# Antibody mutations against a DUF7718 domain-containing protein

The target is a DUF7718 domain-containing protein from Candidatus Hakubella thermalkaliphila.

Target sequence (residues cited without a prefix): MPTQEKWTNRLTHQDRIEVRITKRGKEVLHFSVQYLAEMAGDWKPIMRYDTAHGGPHMDISRPDGTAERRWLKISDPGVALNYAISDIQERWESYRAEYERGRRLK

Starting antibody Fv (heavy chain H: and light chain L:, each numbered sequentially): VH: EVQLQESGPGLAKPSQTLSLTCSVTGSSSFFDSWNWIRKFPGNKLEYMGYIRGQGYPYYNPSLKSQISITRDTSKNHYYLQLNSVTTEDTATYYCARASPVKPGLDVWGTGTTVTVSS VL: DIVLTQSPASLPVSLGQRATISCRASKSVEKYSTLYLHWYQQKPGQPPKPLIYLASKLQSGVPARFSGSGSGTDFTLNIHPVEEEDAATYYCQHSGSGPYTFGGGTKLEIK

Predicted starting complex, target first:
């Protein structure tokens, strides 16, 4: 039977990573890793990696409600999960700054 | 097969800005990282930073006031700029790739030596 | 910064024997159950050659006489049996938290 795990990593008072993993034993079947930032009292989804829609992909949100999707083209969900967590931990400040830049430019 | 080749001035004077190019041939992925490493006289290696397809560079904090890493996706080139160099920046400079599947630095360029001297 | 301390700095070894190189990290290089510690071989006049990634996985084309192991903060590169072409300097490197760093190197010499 597949099991689900979820946890949150608080990067700052206003920044967090939410992780959800579906596993069978040690095998990762599906995941969602999301970076959220608090802005003006609301938590905004800035970007997400997940395995929905046929495989691992990255969605970067824009303030106008659109998103850019890029496919990782990695067949092993466990490898994609490790990449996703590492990328957000290393680059979250840049993802936040770009989103905020989009708000200021309209 | 991916190949990398660095190019640079060979010689620079103190206080100048050092500009290096990493030319990449072969296929690349949006999620690959393009890294800069330098080797000092005395064989110490220093990791300098990377850039990925998103265009957001990562810098070693010790270099943050001097360093810029950029890219030109149309030429498949990656650039390192180091401001206000001193003789302590004399080193062999390498570019190297890491991929999501193999996160270590799995392909290296041949390196380019830069001497900073008056 | 995570400091990687390699030992020994110089390692003389006879052909056919075992060489063991240690890399100790000042903090864990683990991210979500994966060890982000890598090994490289460098000969004079050449760029570093990748040997091992993620602590224990062999890079393409690397002979099976190379192996890596470790946990958390303590890592080992083993070469057995040592062959003439293995004379080189070996470096560990982490891509864990904070800025990536390299170890100071271990020079393997054939007696």
């Amino acid at each position: 039977m597949p099991t689900q795990e979820k946890w949150t990593n608080r990067l700052t008072h206003q920044d967090r990573i939410e992780v959800r993993i579906t596993k069978r034993g040690k095998e990762v079947l599906h995941f969602s890793v999301q970076y959220l930032a608090e802005m003006a009292g609301d938590w905004k989804p800035i970007m997400r990696y997940d395995t929905a829609h046929g495989g691992p992909h990255m969605d970067i949100s824009r303030p106008d409600g659109t998103a850019e999707r890029r496919w990782l083209k990695i067949s092993d969900p466990g490898v994609a999960l490790n990449y996703a967590i590492s990328d957000i931990q290393e680059r979250w400040e840049s993802y936040r700054a770009e989103y905020e830049r989009g708000r200021r430019l309209k | 097969e991916v190949q990398l080749q660095e190019s640079g001035p060979g010689l620079a004077k103190p206080s100048q800005t050092l500009s290096l190019t990493c030319s990449v041939t072969g296929s690349s992925s949006f999620f690959d990282s393009w890294n800069w490493i330098r080797k000092f006289p005395g064989n110490k290696l220093e990791y300098m930073g990377y850039i990925r397809g998103q265009g957001y560079p990562y810098y070693n904090p010790s270099l943050k006031s001097q360093i810029s890493i950029t890219r030109d996706t149309s030429k498949n080139h990656y650039y390192l700029q180091l401001n206000s160099v001193t003789t302590e920046d004399t080193a062999t400079y390498y570019c190297a790739r890491a991929s999501p599947v193999k996160p270590g630095l799995d392909v290296w360029g041949t390196g380019t030596t830069v001497t900073v001297s008056s | 910064d995570i400091v990687l301390t390699q030992s020994p700095a110089s390692l003389p070894v006879s052909l056919g024997q075992r060489a063991t190189i240690s890399c100790r990290a000042s903090k864990s290089v683990e991210k979500y159950s994966t060890l982000y510690l890598h090994w490289y071989q460098q000969k004079p006049g050449q760029p570093p050659k990748p040997l091992i990634y993620l602590a224990s996985k062999l890079q393409s084309g690397v002979p099976a006489r190379f192996s890596g192991s470790g946990s958390g903060t303590d890592f080992t590169l083993n070469i057995h049996p040592v062959e003439e072409e293995d004379a080189a300097t070996y470096y560990c490197q982490h891509s864990g938290s904070g800025p990536y760093t390299f170890g100071g190197g271990t020079k393997l010499e054939i007696k």

Every structure and binding effect described here is a computed prediction, not a measurement.

## Mutant 1

Q: What does H:Tyr58Ala do in CDR-H2?

A: Predicted binding is essentially unchanged, so the starting design remains the parent. The tyrosine packs against helical Arg91, whereas alanine makes no steady contact. The pose shifts: H:Tyr56 leaves Tyr95 and Glu98, while L:Tyr32 gains contacts with Glu5 and Trp7, which may compensate.

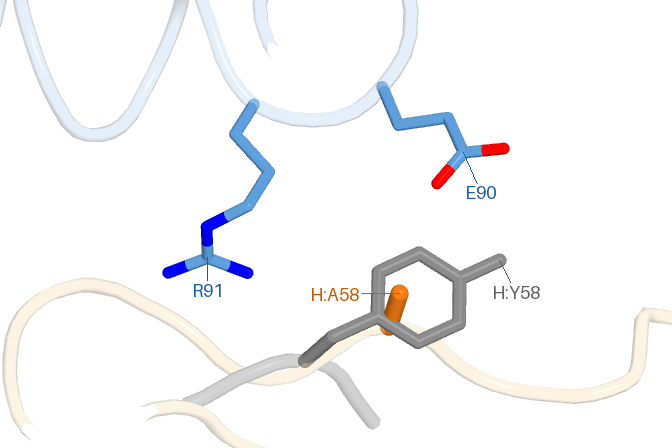
H:Tyr58Ala near Glu90 and Arg91, with the old side chain gray, the new one orange and target residues blue. Throughout, dashed lines are the polar contacts of just the one model drawn; the discussion ignores those that don't recur across predictions.

## Mutant 2

Q: How does H:Ser29Asp/L:Tyr36Gln/L:Gly96Leu fare?

A: It is predicted to bind more tightly and becomes the parent. In CDR-L1, L:Gln36 packs against Asn82, which the tyrosine only grazed; a slimmer polar side chain may suit that amide. L:Leu96 brushes Asn82 and Ser86, and neither residue at H:29 makes steady contact. Elsewhere, H:Pro103 gains Val79 and L:Ser33 hydrogen-bonds to the Lys26 backbone. No single mutation can be credited.

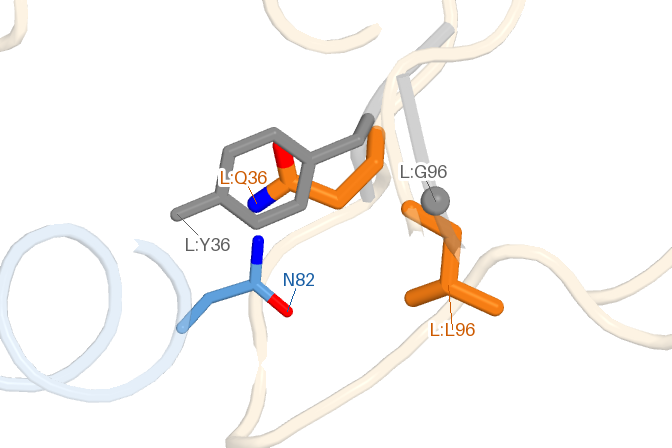
L:Tyr36Gln and L:Gly96Leu near Asn82, with the old binder superimposed on the new pose.

## Mutant 3

Q: What follows from H:Phe31Tyr/L:Tyr32Val/L:Tyr100Val?

A: This is expected to be a much weaker binder, and the parent stays. In CDR-H1, H:Tyr31 reaches Lys73 and Ile74 but gives up the phenylalanine's contacts with Met58, Arg70 and Trp71. L:Val32 loses the tyrosine's hold on hydrophobic Trp7, Ile21, Leu81 and Ile85. In CDR-L3, L:Val100 has no hydroxyl to bond with Glu90. Any of these losses could contribute.

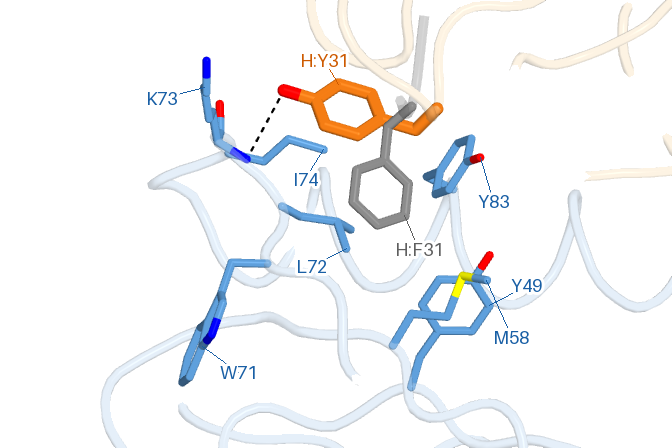
H:Phe31Tyr among Met58, Trp71, Leu72, Lys73, Ile74 and Tyr83.

## Mutant 4

Q: What is the effect of H:Tyr56Arg/H:Pro57Tyr/L:Tyr32Phe?

A: Predicted binding is sharply reduced, so none is kept. In CDR-H2, H:Arg56 forms a salt bridge with Glu98 but loses Ser94 and the backbone hydrogen bond to Arg91. H:Tyr57, like the proline, only skims Arg91, and L:Phe32 keeps most of its packing. These modest changes do not pinpoint a cause, though removing proline may loosen the loop.

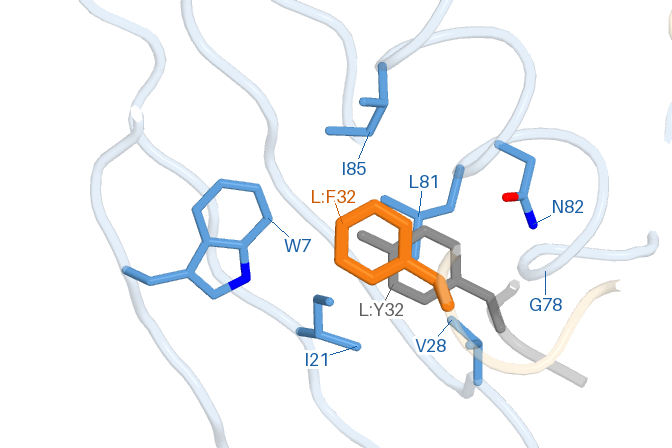
L:Tyr32Phe among Trp7, Ile21, Leu81, Asn82 and Ile85.

## Mutant 5

Q: How does H:Phe31Gly/H:Tyr50Phe/L:Lys31Tyr compare with the parent?

A: It underperforms badly in silico and is dropped. Its placement is too uncertain for new contacts to be read. Glycine removes the H:Phe31 ring that lies against Met58, Arg70, Trp71, Leu72 and Tyr83, while H:Phe50 lacks the hydroxyl that bonds to Glu90. The replaced L:Lys31 makes only glancing contact. Losing H:Phe31 is a plausible but unproven cause.

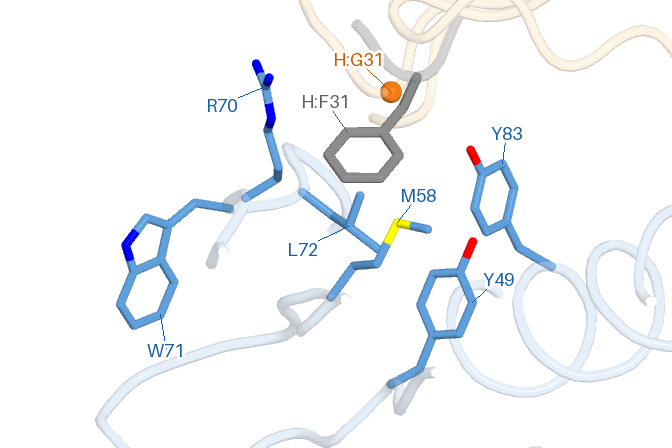
H:Phe31Gly with Met58, Arg70, Trp71, Leu72 and Tyr83.

## Mutant 6

Q: What happens with L:Gly98Ser in CDR-L3?

A: The mutation is expected to hurt greatly and is not kept. The glycine backbone hydrogen-bonds to Glu90, whereas serine hardly reaches it. Heavy-chain contacts also rearrange, with H:Phe31 leaving Trp71. The loop may need glycine's small size or backbone freedom to approach the helix.

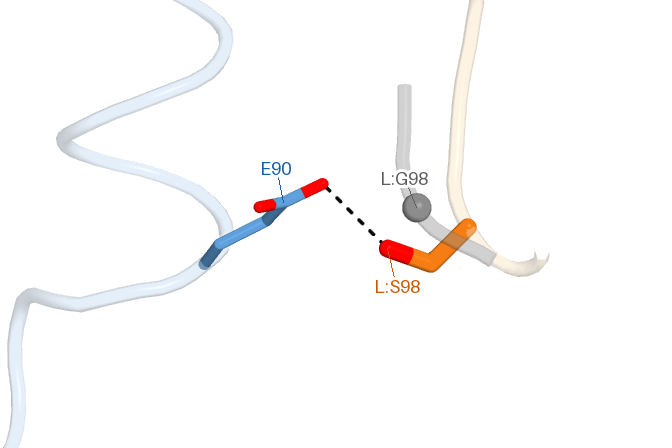
L:Gly98Ser beside Glu90.

## Mutant 7

Q: What does H:Tyr56His do?

A: It is predicted to bind more weakly, so tyrosine stays. That ring lies along Arg91, Ser94, Tyr95 and Glu98, and the residue makes a backbone hydrogen bond to Arg91. Histidine retains only Ser94. In this parent, the smaller, more polar ring seems to cover the helix less well.

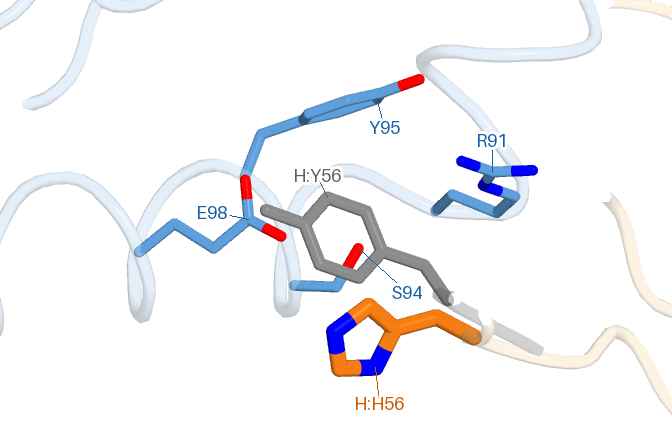
H:Tyr56His beside Arg91, Ser94, Tyr95 and Glu98.

## Mutant 8

Q: How does H:Pro57Ala/H:Val101Ser/L:Thr34Val perform?

A: Predicted binding is greatly reduced, and the parent stands. Direct contacts explain little: L:Val34 packs on Gly78 and Val79 as threonine does, and H:Ser101 in CDR-H3 still grazes Lys73 and Ile74. H:Ala57 loses a faint touch on Arg91, while neighboring H:Tyr56 loses its bond to Arg91 and its packing on Glu98. Proline may help shape this loop, but it is never changed alone.

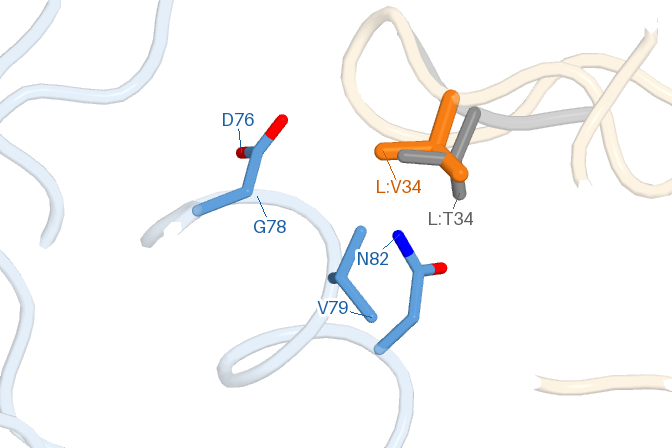
L:Thr34Val near Asp76, Gly78, Val79 and Asn82.

## Mutant 9

Q: What is the effect of H:Tyr50Gly in CDR-H2?

A: This mutant outperforms the parent in silico and replaces it. Glycine gives up the hydrogen bond to Glu90 and most contact with Arg91, while H:Arg52 gains a hydrogen bond to Ser86. Removing the ring may let that arginine settle against the helix, though the contacts only partly explain the gain.

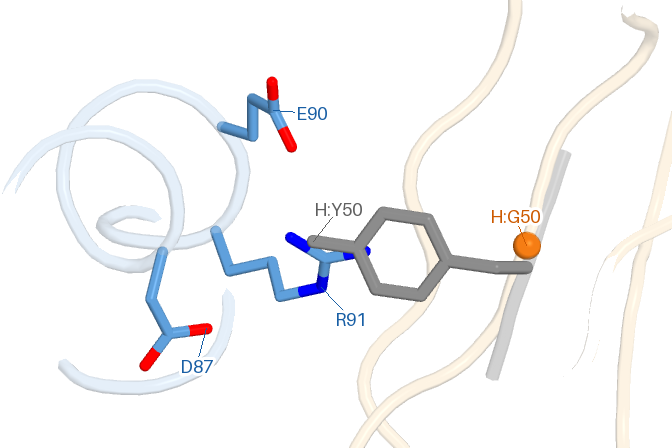
H:Tyr50Gly near Asp87, Glu90 and Arg91.

## Mutant 10

Q: What follows from H:Arg52Asn/H:Tyr58Glu/L:Tyr100Arg?

A: It is predicted to bind far more weakly and is set aside. H:Asn52 bonds to Tyr95 but loses the arginine's salt bridge with Asp87 and its hydrogen bonds to Ser86 and the Tyr83 backbone. H:Glu58 puts a negative charge beside Glu90. L:Arg100 trades a hydrogen bond for a salt bridge with Glu90, which apparently cannot offset the other changes.

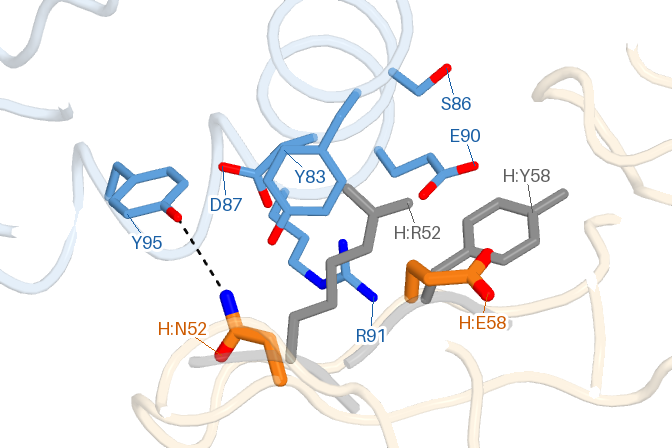
H:Arg52Asn and H:Tyr58Glu near Tyr83, Ser86, Asp87, Glu90, Arg91 and Tyr95.

## Mutant 11

Q: How does H:Tyr56His/L:Tyr32Asp/L:Ser33Ile fare?

A: A much weaker binder is expected, so the parent is retained. Here H:His56 keeps the tyrosine's contacts and adds hydrogen bonds to Ser94 and Glu98, unlike in mutant 7. However, L:Asp32 holds only Leu81, losing Ile21, Val28, Gly78 and Ile85, and L:Ile33 cannot make serine's side-chain bond to the Lys26 backbone. A carboxylate probably suits this hydrophobic patch poorly, although its effect is not isolated.

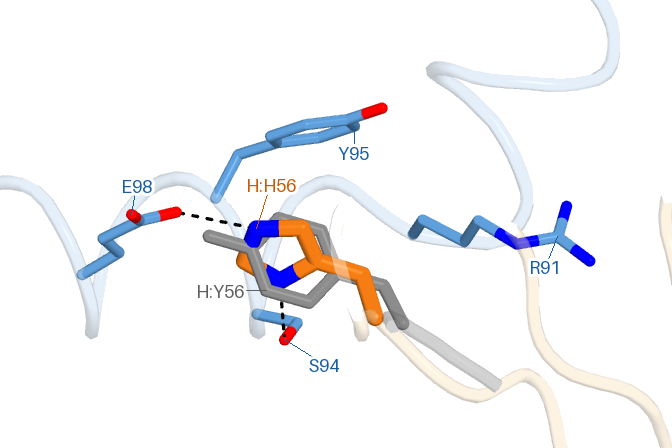
H:Tyr56His with Arg91, Ser94, Tyr95 and Glu98.

## Mutant 12

Q: What does H:Tyr58His do?

A: It is expected to hurt substantially, and tyrosine stays. Both rings pack on Glu90, so local contacts do not explain the drop. Elsewhere, H:Arg52 loses its bond to Ser86 and L:Thr34 leaves Val79. Alanine is tolerated here in the starting design, so the effect may depend on histidine itself or on the changed parent.

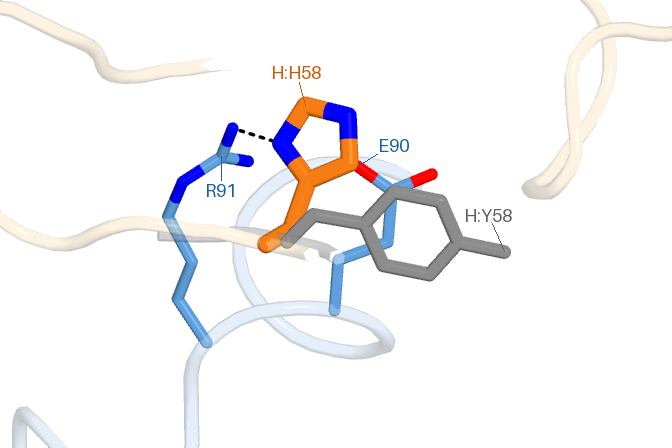
H:Tyr58His near Glu90 and Arg91.

## Mutant 13

Q: What happens with H:Tyr58His/L:Tyr32His/L:Ser97His?

A: It falls far short of the parent in silico and is discarded. H:His58 still packs on Glu90. L:His32 gains Trp7 but loses Ile21, Val28 and Gly78. L:His97 makes no steady contact, and adjacent L:Gly98 loses its bond to Glu90. Since H:Tyr58His alone causes a large predicted drop, the cost of the other mutations is unclear.

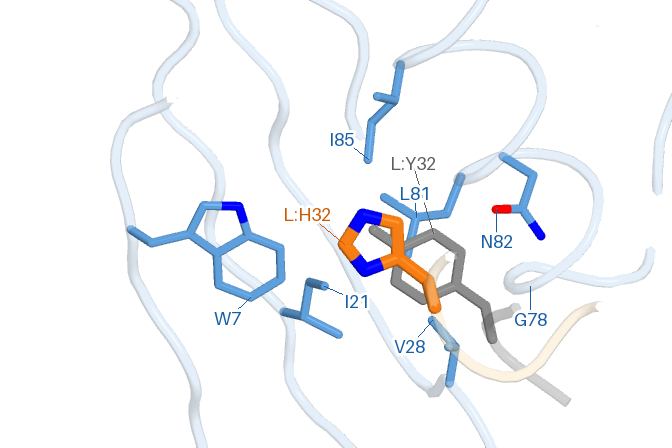
L:Tyr32His among Trp7, Ile21, Val28, Gly78, Leu81 and Ile85.

## Mutant 14

Q: What is the effect of H:Gln54Trp in CDR-H2?

A: Predicted binding is about the same, so the parent stays. Glutamine packs on Ile60, and the larger indole also reaches Met58, Arg70 and Tyr95. Meanwhile H:Arg52 exchanges its Ser86 bond for one to Tyr83, and L:Thr34 leaves Val79. Gains and losses may cancel.

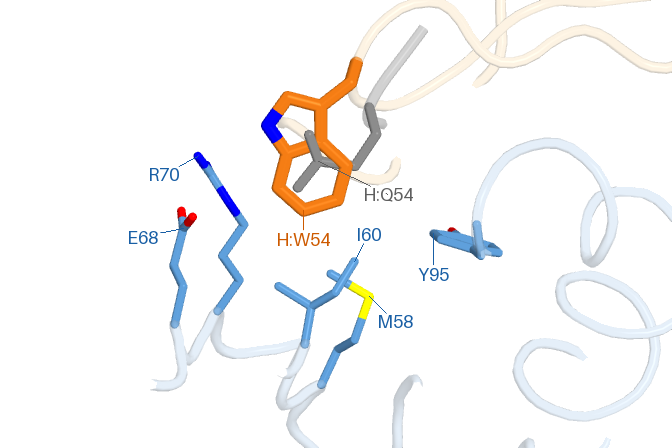
H:Gln54Trp among Met58, Ile60, Arg70 and Tyr95.

## Mutant 15

Q: How does L:Lys31Phe in CDR-L1 perform?

A: Predicted binding is improved, and this becomes the parent. The lysine has no steady contact by this stage, whereas phenylalanine packs on Leu81, Asn82 and Ile85, a largely hydrophobic helix face that plausibly suits a ring. L:Glu30 gains a salt bridge with Lys26, and L:Tyr32 leaves Ile85 and hydrogen-bonds to Glu5. L:Ser33 loses its side-chain bond to the Lys26 backbone.

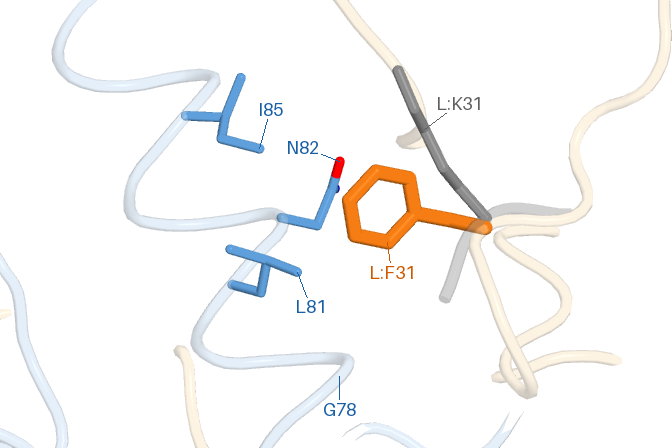
L:Lys31Phe near Gly78, Leu81, Asn82 and Ile85.

## Mutant 16

Q: What does L:Ser33Val do in CDR-L1?

A: It is expected to be a weaker binder and is not adopted. Both residues pack on Lys26, but only serine makes the backbone-to-backbone hydrogen bond with it. L:Tyr32 also loses packing on Glu5. A branched side chain may hinder the close approach of the two loops.

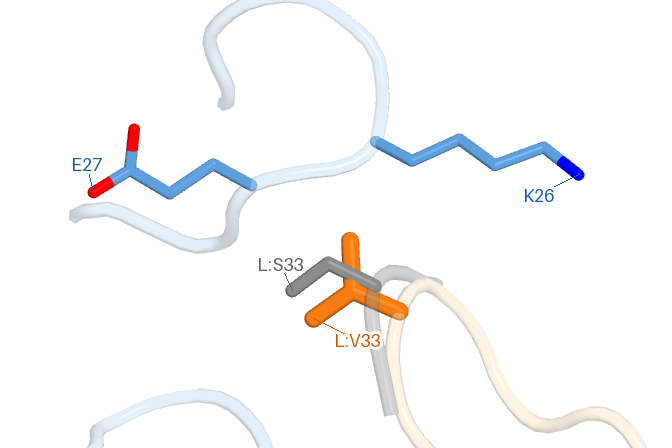
L:Ser33Val beside Lys26 and Glu27.

## The resulting design

The best design is mutant 15, which carries H:Ser29Asp/H:Tyr50Gly/L:Lys31Phe/L:Tyr36Gln/L:Gly96Leu. It is predicted to bind far more tightly than the starting design, with a confidently modelled interface.

Final sequence: VH: EVQLQESGPGLAKPSQTLSLTCSVTGSSDFFDSWNWIRKFPGNKLEYMGGIRGQGYPYYNPSLKSQISITRDTSKNHYYLQLNSVTTEDTATYYCARASPVKPGLDVWGTGTTVTVSS VL: DIVLTQSPASLPVSLGQRATISCRASKSVEFYSTLQLHWYQQKPGQPPKPLIYLASKLQSGVPARFSGSGSGTDFTLNIHPVEEEDAATYYCQHSLSGPYTFGGGTKLEIK

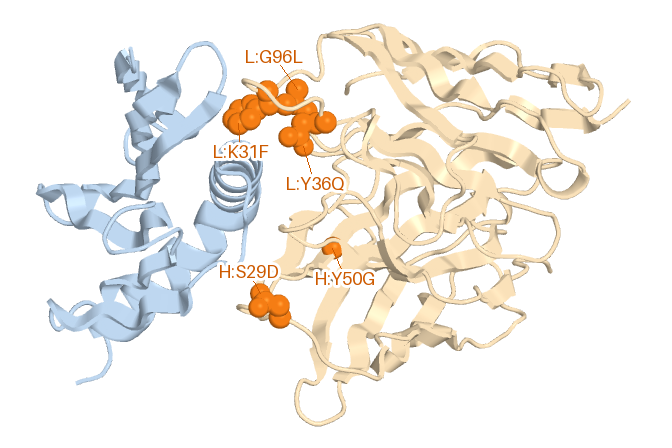
The whole final complex, with the target pale blue, the binder pale orange and side chains that differ from the start as orange spheres.

## What this target wants

The predictions favor aromatic side chains on two largely hydrophobic patches. H:Phe31 covers Met58, Arg70, Trp71, Leu72 and Tyr83, assisted by H:Phe30. L:Phe31 covers Leu81 and Ile85, beside L:Tyr32 on Ile21 and Val28. Every mutant replacing H:Phe31 or L:Tyr32 scores far lower in silico, though each also carries other mutations.

Along the helix, the favored design pairs H:Arg52 with Ser86 and Asp87, leaves room with glycine at H:50, and lays H:Tyr56 over Arg91, Ser94 and Tyr95. Glu90 meets H:Tyr58, the L:Tyr100 hydroxyl and the L:Gly98 backbone. At Lys26, the models favor a small L:Ser33, with acidic L:Glu30 nearby.

The clearest things to avoid, each predicted to hurt on its own, are histidine at H:56 or H:58, serine at L:98 and valine at L:33. Combined mutants also caution against replacing H:Pro57, or placing an acid at L:32 or beside Glu90. Added contact alone does not ensure better predicted binding, as tryptophan at H:54 shows.